# Shaping a minibinder against lipoprotein YteS

Target, lipoprotein YteS: MRRRQRAAAWLISFIAAFCLSACQGKTNGIDVLIFSDMSKGMKDQLMEKAFQPDQETYNVHIFPAIPEKLLVEITAKEGDVMFVPEEMFRTYDDPESFQLLEEMGVNDEAAGPYTIEDPKTGKTIDYAVQINKGTKKLNGYTFRLHRDMVAFIPVYAEKSKEALSLMKQLRENR

Starting binder, 78 residues: EDEDDEREKNRKVGIIKRILARRYRIRGSRRFYRLIWEYFREFRRENGGDEVDEDEVEKFLEWLKRRLRRREDDDDDD

Co-folded model of the target and the binder:
Amino acid sequence: MRRRQRAAAWLISFIAAFCLSACQGKTNGIDVLIFSDMSKGMKDQLMEKAFQPDQETYNVHIFPAIPEKLLVEITAKEGDVMFVPEEMFRTYDDPESFQLLEEMGVNDEAAGPYTIEDPKTGKTIDYAVQINKGTKKLNGYTFRLHRDMVAFIPVYAEKSKEALSLMKQLRENR
Amino acid sequence: EDEDDEREKNRKVGIIKRILARRYRIRGSRRFYRLIWEYFREFRRENGGDEVDEDEVEKFLEWLKRRLRRREDDDDDD
């Protein structure tokens, strides 16, 4: 009886930790995964100054820009919006891996470089957003993006409307 | 002999590439698959086997996840 209670307490602790991680991804916003080789100091400033005001909207995770790290996250079905260096994206660039960005480039207006013909409608539609290097401003924080990035929604993402809303903001603020 | 080893490597990499593309919808450049191969060799050294099929790639990806999660945890502990 007491040994089962102690084992149950340990098990509940592990389940609670696992649930907290899952709840972060499921209930309190969208998971935004950023693959970048920015310095630790820049990472800390970005998190504190640009994303902290929106912590309940975005669960931001910053990873090294390492292709196998992206592979691991995709195969674990993590992330609602992914930001990767364009070089790294091009190595992963298969439109079937991404959600089509409906409501972004209807009727070929302002279509980016990452487009496909929608088999249902025959219209050209974006599947990823190119974000050019240079000076960027996010929530009043100015920083320099040192390389072109690409943002996309993985095919398995469940919070597509929220993810698409962020993608629209990113395209408008390129 | 070195050409035979390279041919065998390329054959196995080709199988991994097709499995990743079809089952996981993942494609990459030559550099990406070269890196995958380096980790796959490490996985084989620790786990044995000579087959490359969907079950082995699934085991490899789980091993890789544990391998890389451990590296991230070490960085975060600082």
């Amino acid at each position: 009886m007491r040994r089962r209670q102690r084992a149950a307490a340990w098990l509940i602790s592990f389940i609670a930790a696992f649930c907290l991680s899952a709840c972060q991804g499921k209930t309190n916003g969208i998971d935004v995964l950023i693959f970048s080789d920015m310095s630790k100091g820049m990472k800390d400033q970005l998190m504190e100054k640009a994303f902290q005001p929106d912590q309940e909207t975005y669960n931001v995770h910053i990873f090294p820009a390492i292709p196998e790290k992206l592979l691991v996250e995709i195969t674990a079905k993590e992330g609602d919006v992914m930001f990767v260096p364009e070089e790294m994206f091009r190595t992963y660039d298969d439109p079937e891996s991404f959600q089509l960005l409906e409501e972004m480039g209807v009727n070929d207006e302002a279509a980016g470089p990452y487009t496909i013909e929608d088999p249902k409608t025959g219209k050209t539609i974006d599947y990823a957003v190119q974000i050019n290097k240079g000076t960027k401003k996010l929530n009043g924080y100015t920083f320099r993006l040192h390389r072109d990035m690409v943002a996309f929604i993985p095919v398995y993402a469940e919070k597509s409307k929220e993810a698409l809303s962020l993608m629209k903001q990113l395209r408008e603020n390129r | 002999e070195d050409e035979d080893d390279e041919r065998e490597k390329n054959r196995k990499v080709g199988i991994i590439k097709r499995i990743l593309a079809r089952r996981y919808r993942i494609r990459g450049s030559r550099r990406f698959y070269r890196l995958i191969w380096e980790y796959f060799r490490e996985f084989r050294r620790e786990n044995g086997g000579d087959e490359v099929d969907e079950d082995e790639v699934e085991k490899f990806l789980e091993w890789l996840k544990r391998r890389l999660r451990r590296r991230e945890d070490d960085d975060d502990d600082d």

The site on YteS has two parts. A helix running from P67 to T75 offers a largely nonpolar face, including L71, V72 and I74, with charged E68 and K69 alongside. Next to it, T91 and Y92 lead into an acidic loop containing D93 and D94. The binder starts with its three helices against the first part and the loop between helices 1 and 2 reaching the second.

None of these binders has been made or assayed, so every structure and binding effect here is a prediction. Each trial makes replacements in the binder and is compared with the baseline, meaning the best design up to that point.

## 1. Y24K and R27S

Binder Y24, in helix 1, rests on target T75, while R27, in the loop, forms a salt bridge with target D94. After both replacements, the binder is predicted to hold the target more loosely than the baseline does.

No reliable complex emerges. Giving up an aromatic contact and a charge pair could explain the loss, but their shares cannot be separated. The starting design remains the baseline.

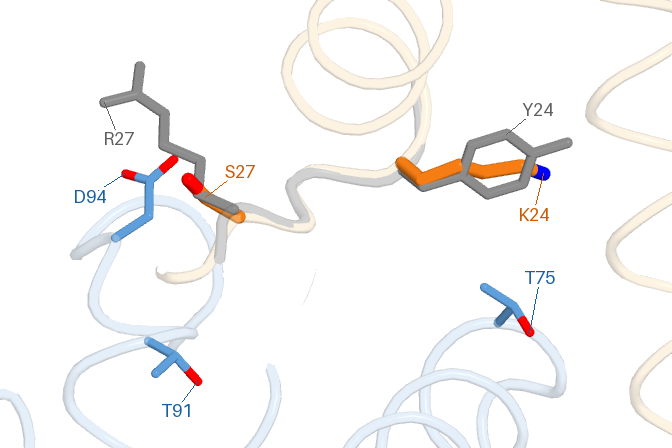
Y24K and R27S near target T75, T91 and D94, with old side chains in gray, new ones in orange and target residues in blue. Throughout, dashed lines are the polar contacts of just the one model drawn; the discussion ignores those that don't recur across predictions.

## 2. L20F

Binder L20, in helix 1, has no consistent contact with the target. With L20F, affinity will probably increase a great deal.

F20 reaches target L71, and the binder shifts. Its R25 gains a salt bridge to target D94 and its R27 a backbone hydrogen bond to T91, while I26, F32 and I36 each lose a nonpolar contact. The larger ring likely covers hydrophobic surface that leucine could not reach. This becomes the baseline.

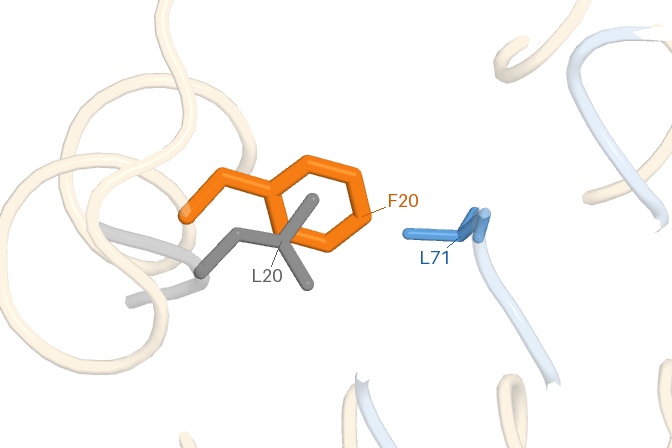
L20F beside target L71.

## 3. R27Y

Binder R27 now joins its backbone to that of target T91 by a hydrogen bond. If R27Y goes ahead, the baseline is expected to be the better binder by far.

Y27 lies against target E96 instead. The binder moves, losing the T91 bond, its R25 salt bridge to D94 and its F32 contact with P67. A neutral ring may suit this acidic neighborhood less well than arginine does, so R27 stays.

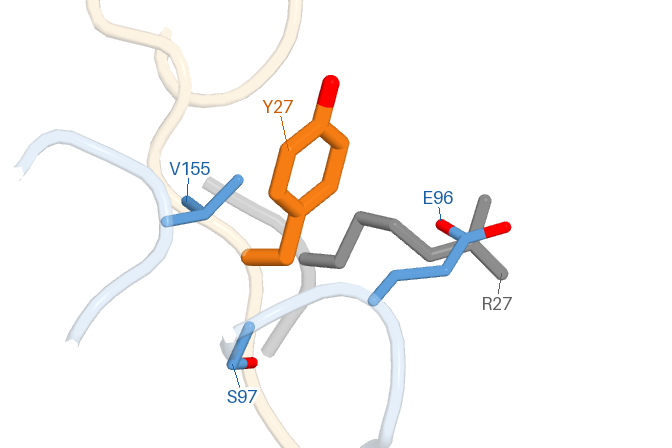
R27Y with target E96, S97 and V155.

## 4. G28A and L35V

Binder G28, in the loop, only grazes target T91; L35, in helix 2, leans on target P67 and E68. Once both replacements are introduced, the design becomes a much weaker binder in the prediction.

Its position on the target is uncertain. Glycine permits backbone turns that alanine resists, which might matter here, but this pair does not isolate a cause. Neither replacement is kept.

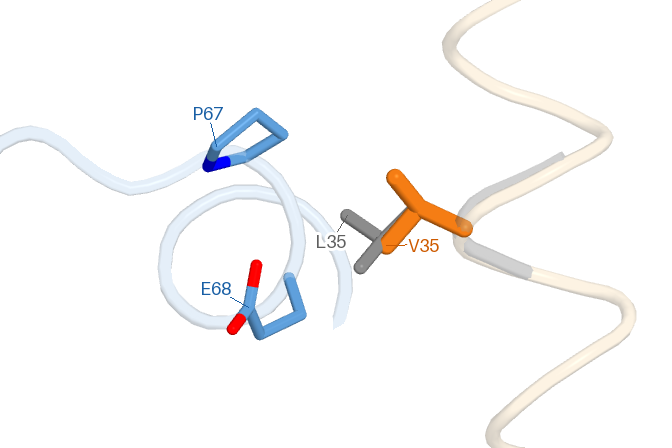
L35V near target P67 and E68.

## 5. R25T, K65Y and D78Y

Binder R25, in the loop, forms salt bridges with target D94 and E96. K65, in helix 3, touches target V72, and the terminal D78 brushes target K40. With these replacements engineered in, the target is expected to find the binder a much looser partner.

The complex has no dependable arrangement. Threonine cannot supply R25's charge pairs, though either tyrosine could also contribute. The baseline stands.

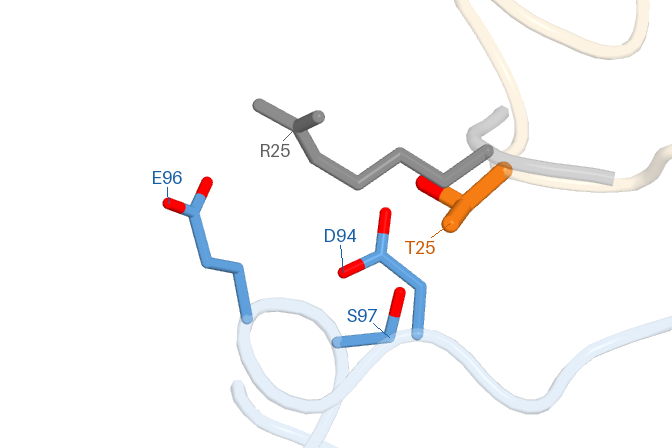
R25T near target D94, E96 and S97.

## 6. S29P

Binder S29 sits in the loop with no lasting target contact. After S29P, the modelled binder holds on much more loosely than the baseline.

There is no trustworthy docking to inspect. Proline restricts the backbone and removes its hydrogen-bond donor, which the loop may not accommodate in this particular sequence. The baseline keeps serine.

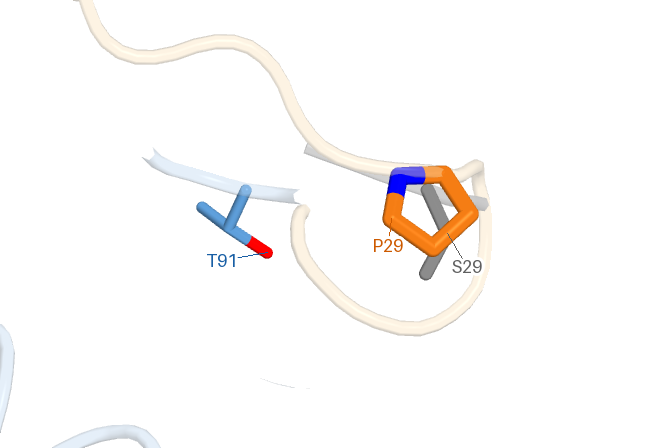
S29P near target T91.

## 7. Y24R and S29P

Binder Y24 still rests on target T75, and S29 has no regular partner. With this pair, affinity will probably fall sharply.

Again the binder finds no convincing placement. Since S29P alone behaves similarly, we learn little about R24 except that it offers no rescue. Both are dropped.

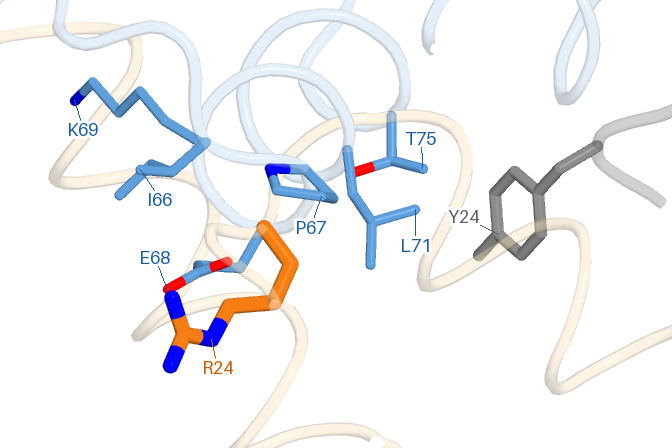
Y24R with the target's I66 to T75 region, including L71.

## 8. S29P, Y39S and R71E

Binder S29 lacks a consistent contact. Y39, in helix 2, lies against target E68 and hydrogen-bonds to it, while R71, in helix 3, skims target I66. If all three replacements go ahead, the baseline is predicted to be outperformed.

The binder resettles with P29 against target T91, Y92 and D93. S39 only brushes E68, and E71 has no steady partner. Binder F20, I26 and R27 gain contacts with T75, I74 and E96 respectively, although the R25 salt bridges and R27's bond to T91 disappear.

Proline's effect evidently depends on its company. Perhaps shrinking residue 39 allows a seating that suits the stiffer loop, but R71E may matter too. All three enter the baseline.

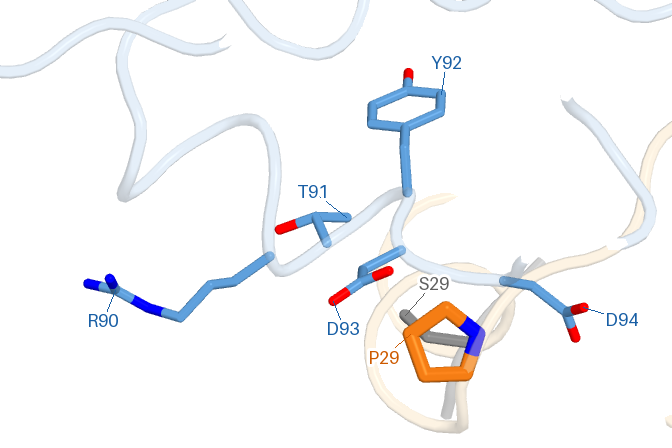
S29P beside target R90, T91, Y92, D93 and D94.

## 9. L61F and D76V

Both positions are in binder helix 3, where L61 touches target L71 and T75 and D76 has no stable contact. Once these replacements are introduced, the binder is expected to become much weaker.

F61 keeps the same partners and V76 finds none. Binder I26 gains T75, but F20, R27 and R31 lose their contacts with T75, E96 and R90. The ring may crowd its neighbors, although V76 cannot be excluded. The baseline is unchanged.

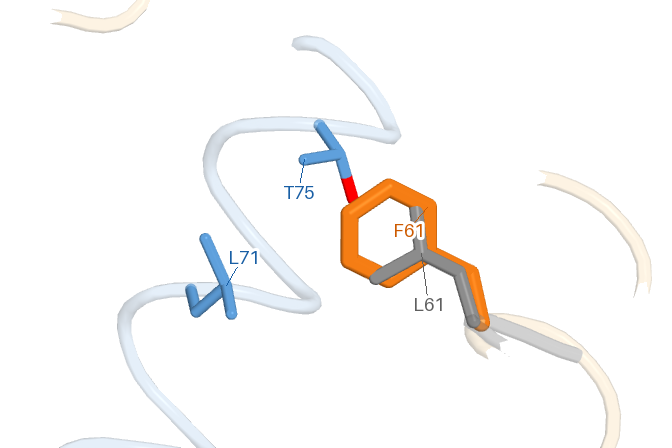
L61F against target L71 and T75.

## 10. S39A, L61W and E72S

Binder S39 and E72, the latter in helix 3, make glancing contact with target E68 and K69 respectively; L61 meets L71 and T75. With these replacements, the target will probably find the binder a far looser partner.

No credible binding geometry results. Excess bulk at 61 would fit the previous trial, but two polar groups change as well. None is carried forward.

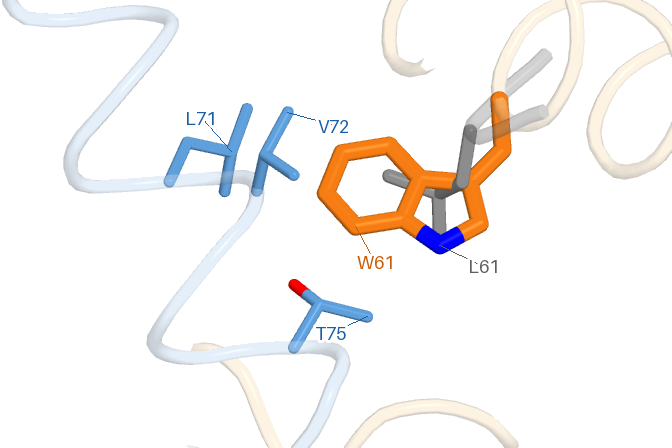
L61W near target L71, V72 and T75.

## 11. D78E

D78, the binder's last residue, now has no persistent target contact. After D78E, the predicted grip is about as tight as the baseline's.

E78 also finds no regular partner. Lengthening an acidic side chain on a free tail probably changes little, and D78 stays.

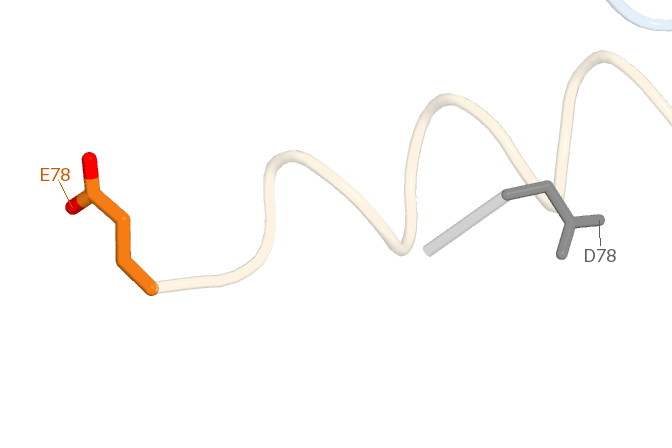
D78E, with no target residue close enough to show.

## 12. I26V and L35V

Binder I26, in the loop, contacts target I74 and Y92, while L35 contacts P67 and E68. With both shortened to valine, affinity will probably increase.

V26 now meets target I74 and T75, and V35 meets P67 and T91. The backbones of binder Y24 and R25 gain hydrogen bonds to target K77, and R27's backbone bond switches from S97 to Y92. Binder F20 loses T75 and P29 loses T91.

Smaller nonpolar side chains may let the loop settle closer, though neither gets sole credit. The pair joins the baseline, showing that V35 is acceptable in a different setting from trial 4.

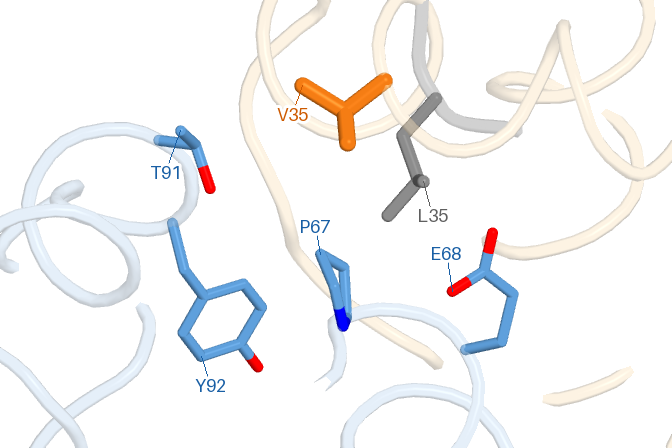
L35V among target P67, E68, T91 and Y92.

## 13. R25M

Binder R25 now hydrogen-bonds to target K77 through its backbone. If R25M goes ahead, the baseline is expected to be roughly matched.

M25 makes the same bond. With the earlier salt bridges already gone, the positive charge seems dispensable here. The baseline retains R25.

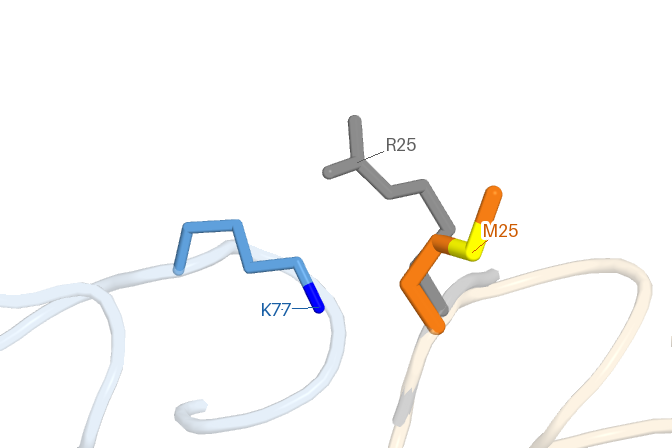
R25M beside target K77.

## 14. K65V

Binder K65 lies against target V72. Once K65V is introduced, the computed binding becomes much weaker.

V65 still touches V72, but the binder shifts, and the contacts alone do not explain the loss. Lysine's long, flexible chain may fit better than short, branched valine, which also favors helices less. K65 stays.

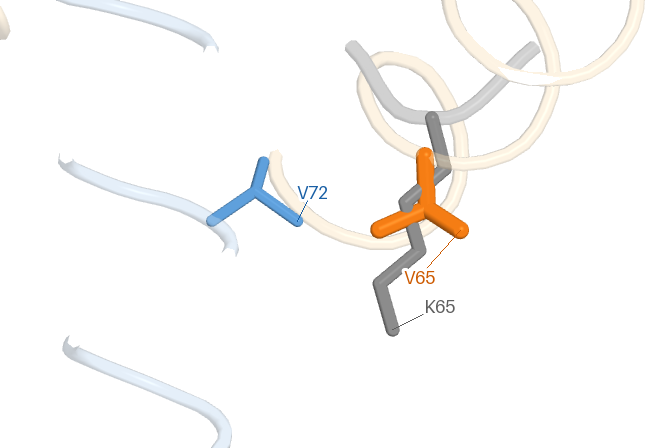
K65V against target V72.

## 15. Y24W and F32L

Binder Y24 touches target T75 and bonds to K77 through its backbone. F32, in helix 2, contacts target P67, L71, T91 and Y92 and shares a backbone hydrogen bond with T91. With both replaced, the target is predicted to find the binder a much looser partner.

The complex is left poorly defined. Leucine may be too small to bridge both parts of the site, or tryptophan may fit badly at 24. Neither is adopted.

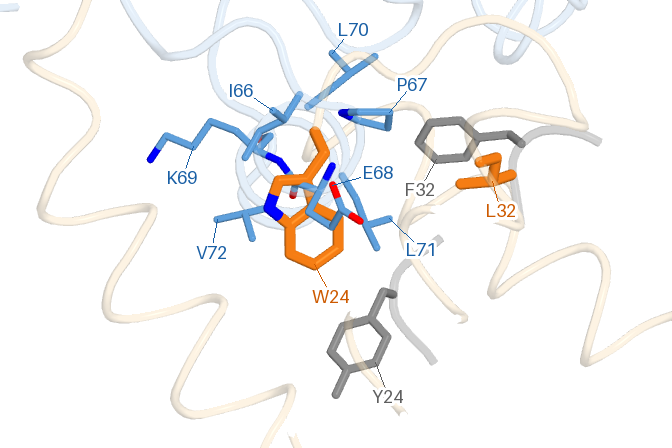
F32L and Y24W with target I66 through V72.

## 16. F32H and I36F

Binder F32 spans target P67, L71, T91 and Y92, and I36, one turn along, contacts P67, E68 and L71. After these replacements, the binder is expected to hold on far more loosely than the baseline.

No well-supported docking appears. Histidine brings polarity into a nonpolar patch and F36 adds bulk beside it, so either could be responsible. The baseline stands.

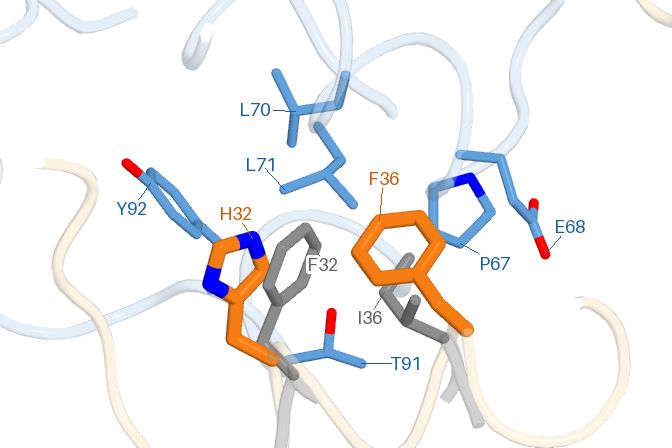
F32H and I36F near target P67, E68, L71, T91 and Y92.

## 17. P29S and R31E

Binder P29 rests on target Y92 and D94. R31, in helix 2, touches target T91 and hydrogen-bonds to the backbones of R90 and D93. With this pair, affinity will probably drop steeply.

S29 makes hydrogen bonds to T91, and binder L61 gains contact with L71 and T75. However, E31 keeps only the T91 contact, and the binder's backbone bonds to K77 and Y92 vanish. Glutamate cannot donate arginine's hydrogen bonds and may be repelled by the acidic loop; losing proline could also loosen the binder's own loop. Both replacements are discarded.

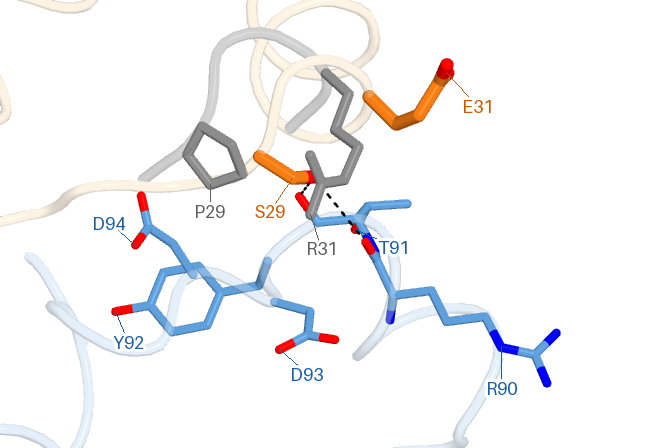
P29S and R31E beside target R90 through D94.

## 18. L61F and L64R

Binder L61 now only grazes target T75, while L64, also in helix 3, contacts E68 and V72. If both replacements go ahead, the baseline is predicted to remain much the better binder.

F61 reaches target L71, V72 and T75, but R64 loses V72 and touches E68 without a salt bridge. Binder R27 also loses S97. A charge beside the nonpolar face, crowding at 61, or both could outweigh the added contact. The baseline is retained.

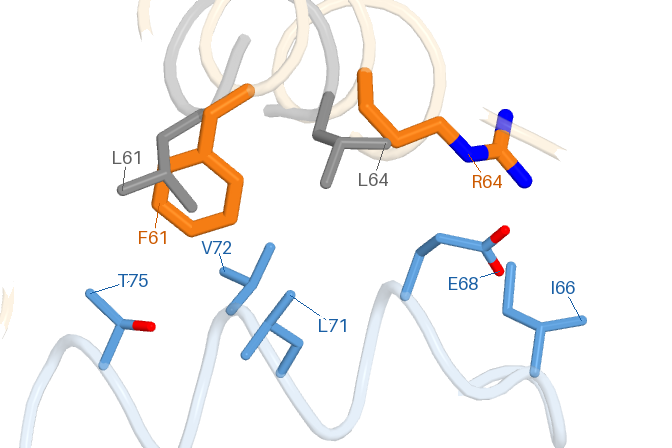
L61F and L64R near target E68, L71, V72 and T75.

## The best design and what YteS favors

The best design comes from trial 12 and carries L20F, I26V, S29P, L35V, Y39S and R71E. Its complex is modelled with confidence, and it is predicted to bind far better than the starting design.

Final binder: EDEDDEREKNRKVGIIKRIFARRYRVRGPRRFYRVIWESFREFRRENGGDEVDEDEVEKFLEWLKRRLRREEDDDDDD

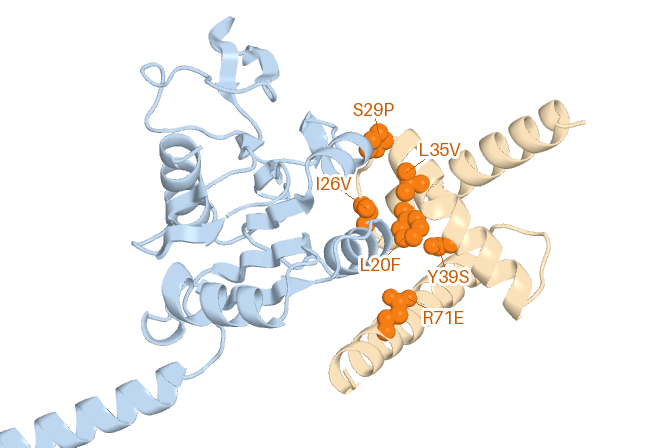
The final complex, with the target in pale blue, the binder in pale orange and side chains that differ from the start as orange spheres.

The predictions favor well-fitted nonpolar cover for the target helix. Binder F20 on target L71 is the clearest single gain, and F32 links that helix to T91 and Y92. Around them sit compact V26 and V35, with I36 on target P67 and L71, Y24 on T75, and L64 and the long chain of K65 on V72.

At the polar edges, the favored design hydrogen-bonds to target K77 and Y92 through the backbone of binder residues 24, 25 and 27. It also uses R31 to reach the target backbone at R90 and D93, and small S39 to bond with E68. Arginine is preferred at 27, whereas 25 accepts methionine and 78 takes either acid. Proline at 29 helps only as part of a combination, arriving with S39 and E71.

The predictions argue against tyrosine at 27 and valine at 65. Aromatics at 61, replacements of Y24 or F32, alanine at 28, glutamate at 31 and arginine at 64 also deserve caution, although each appears only alongside other changes.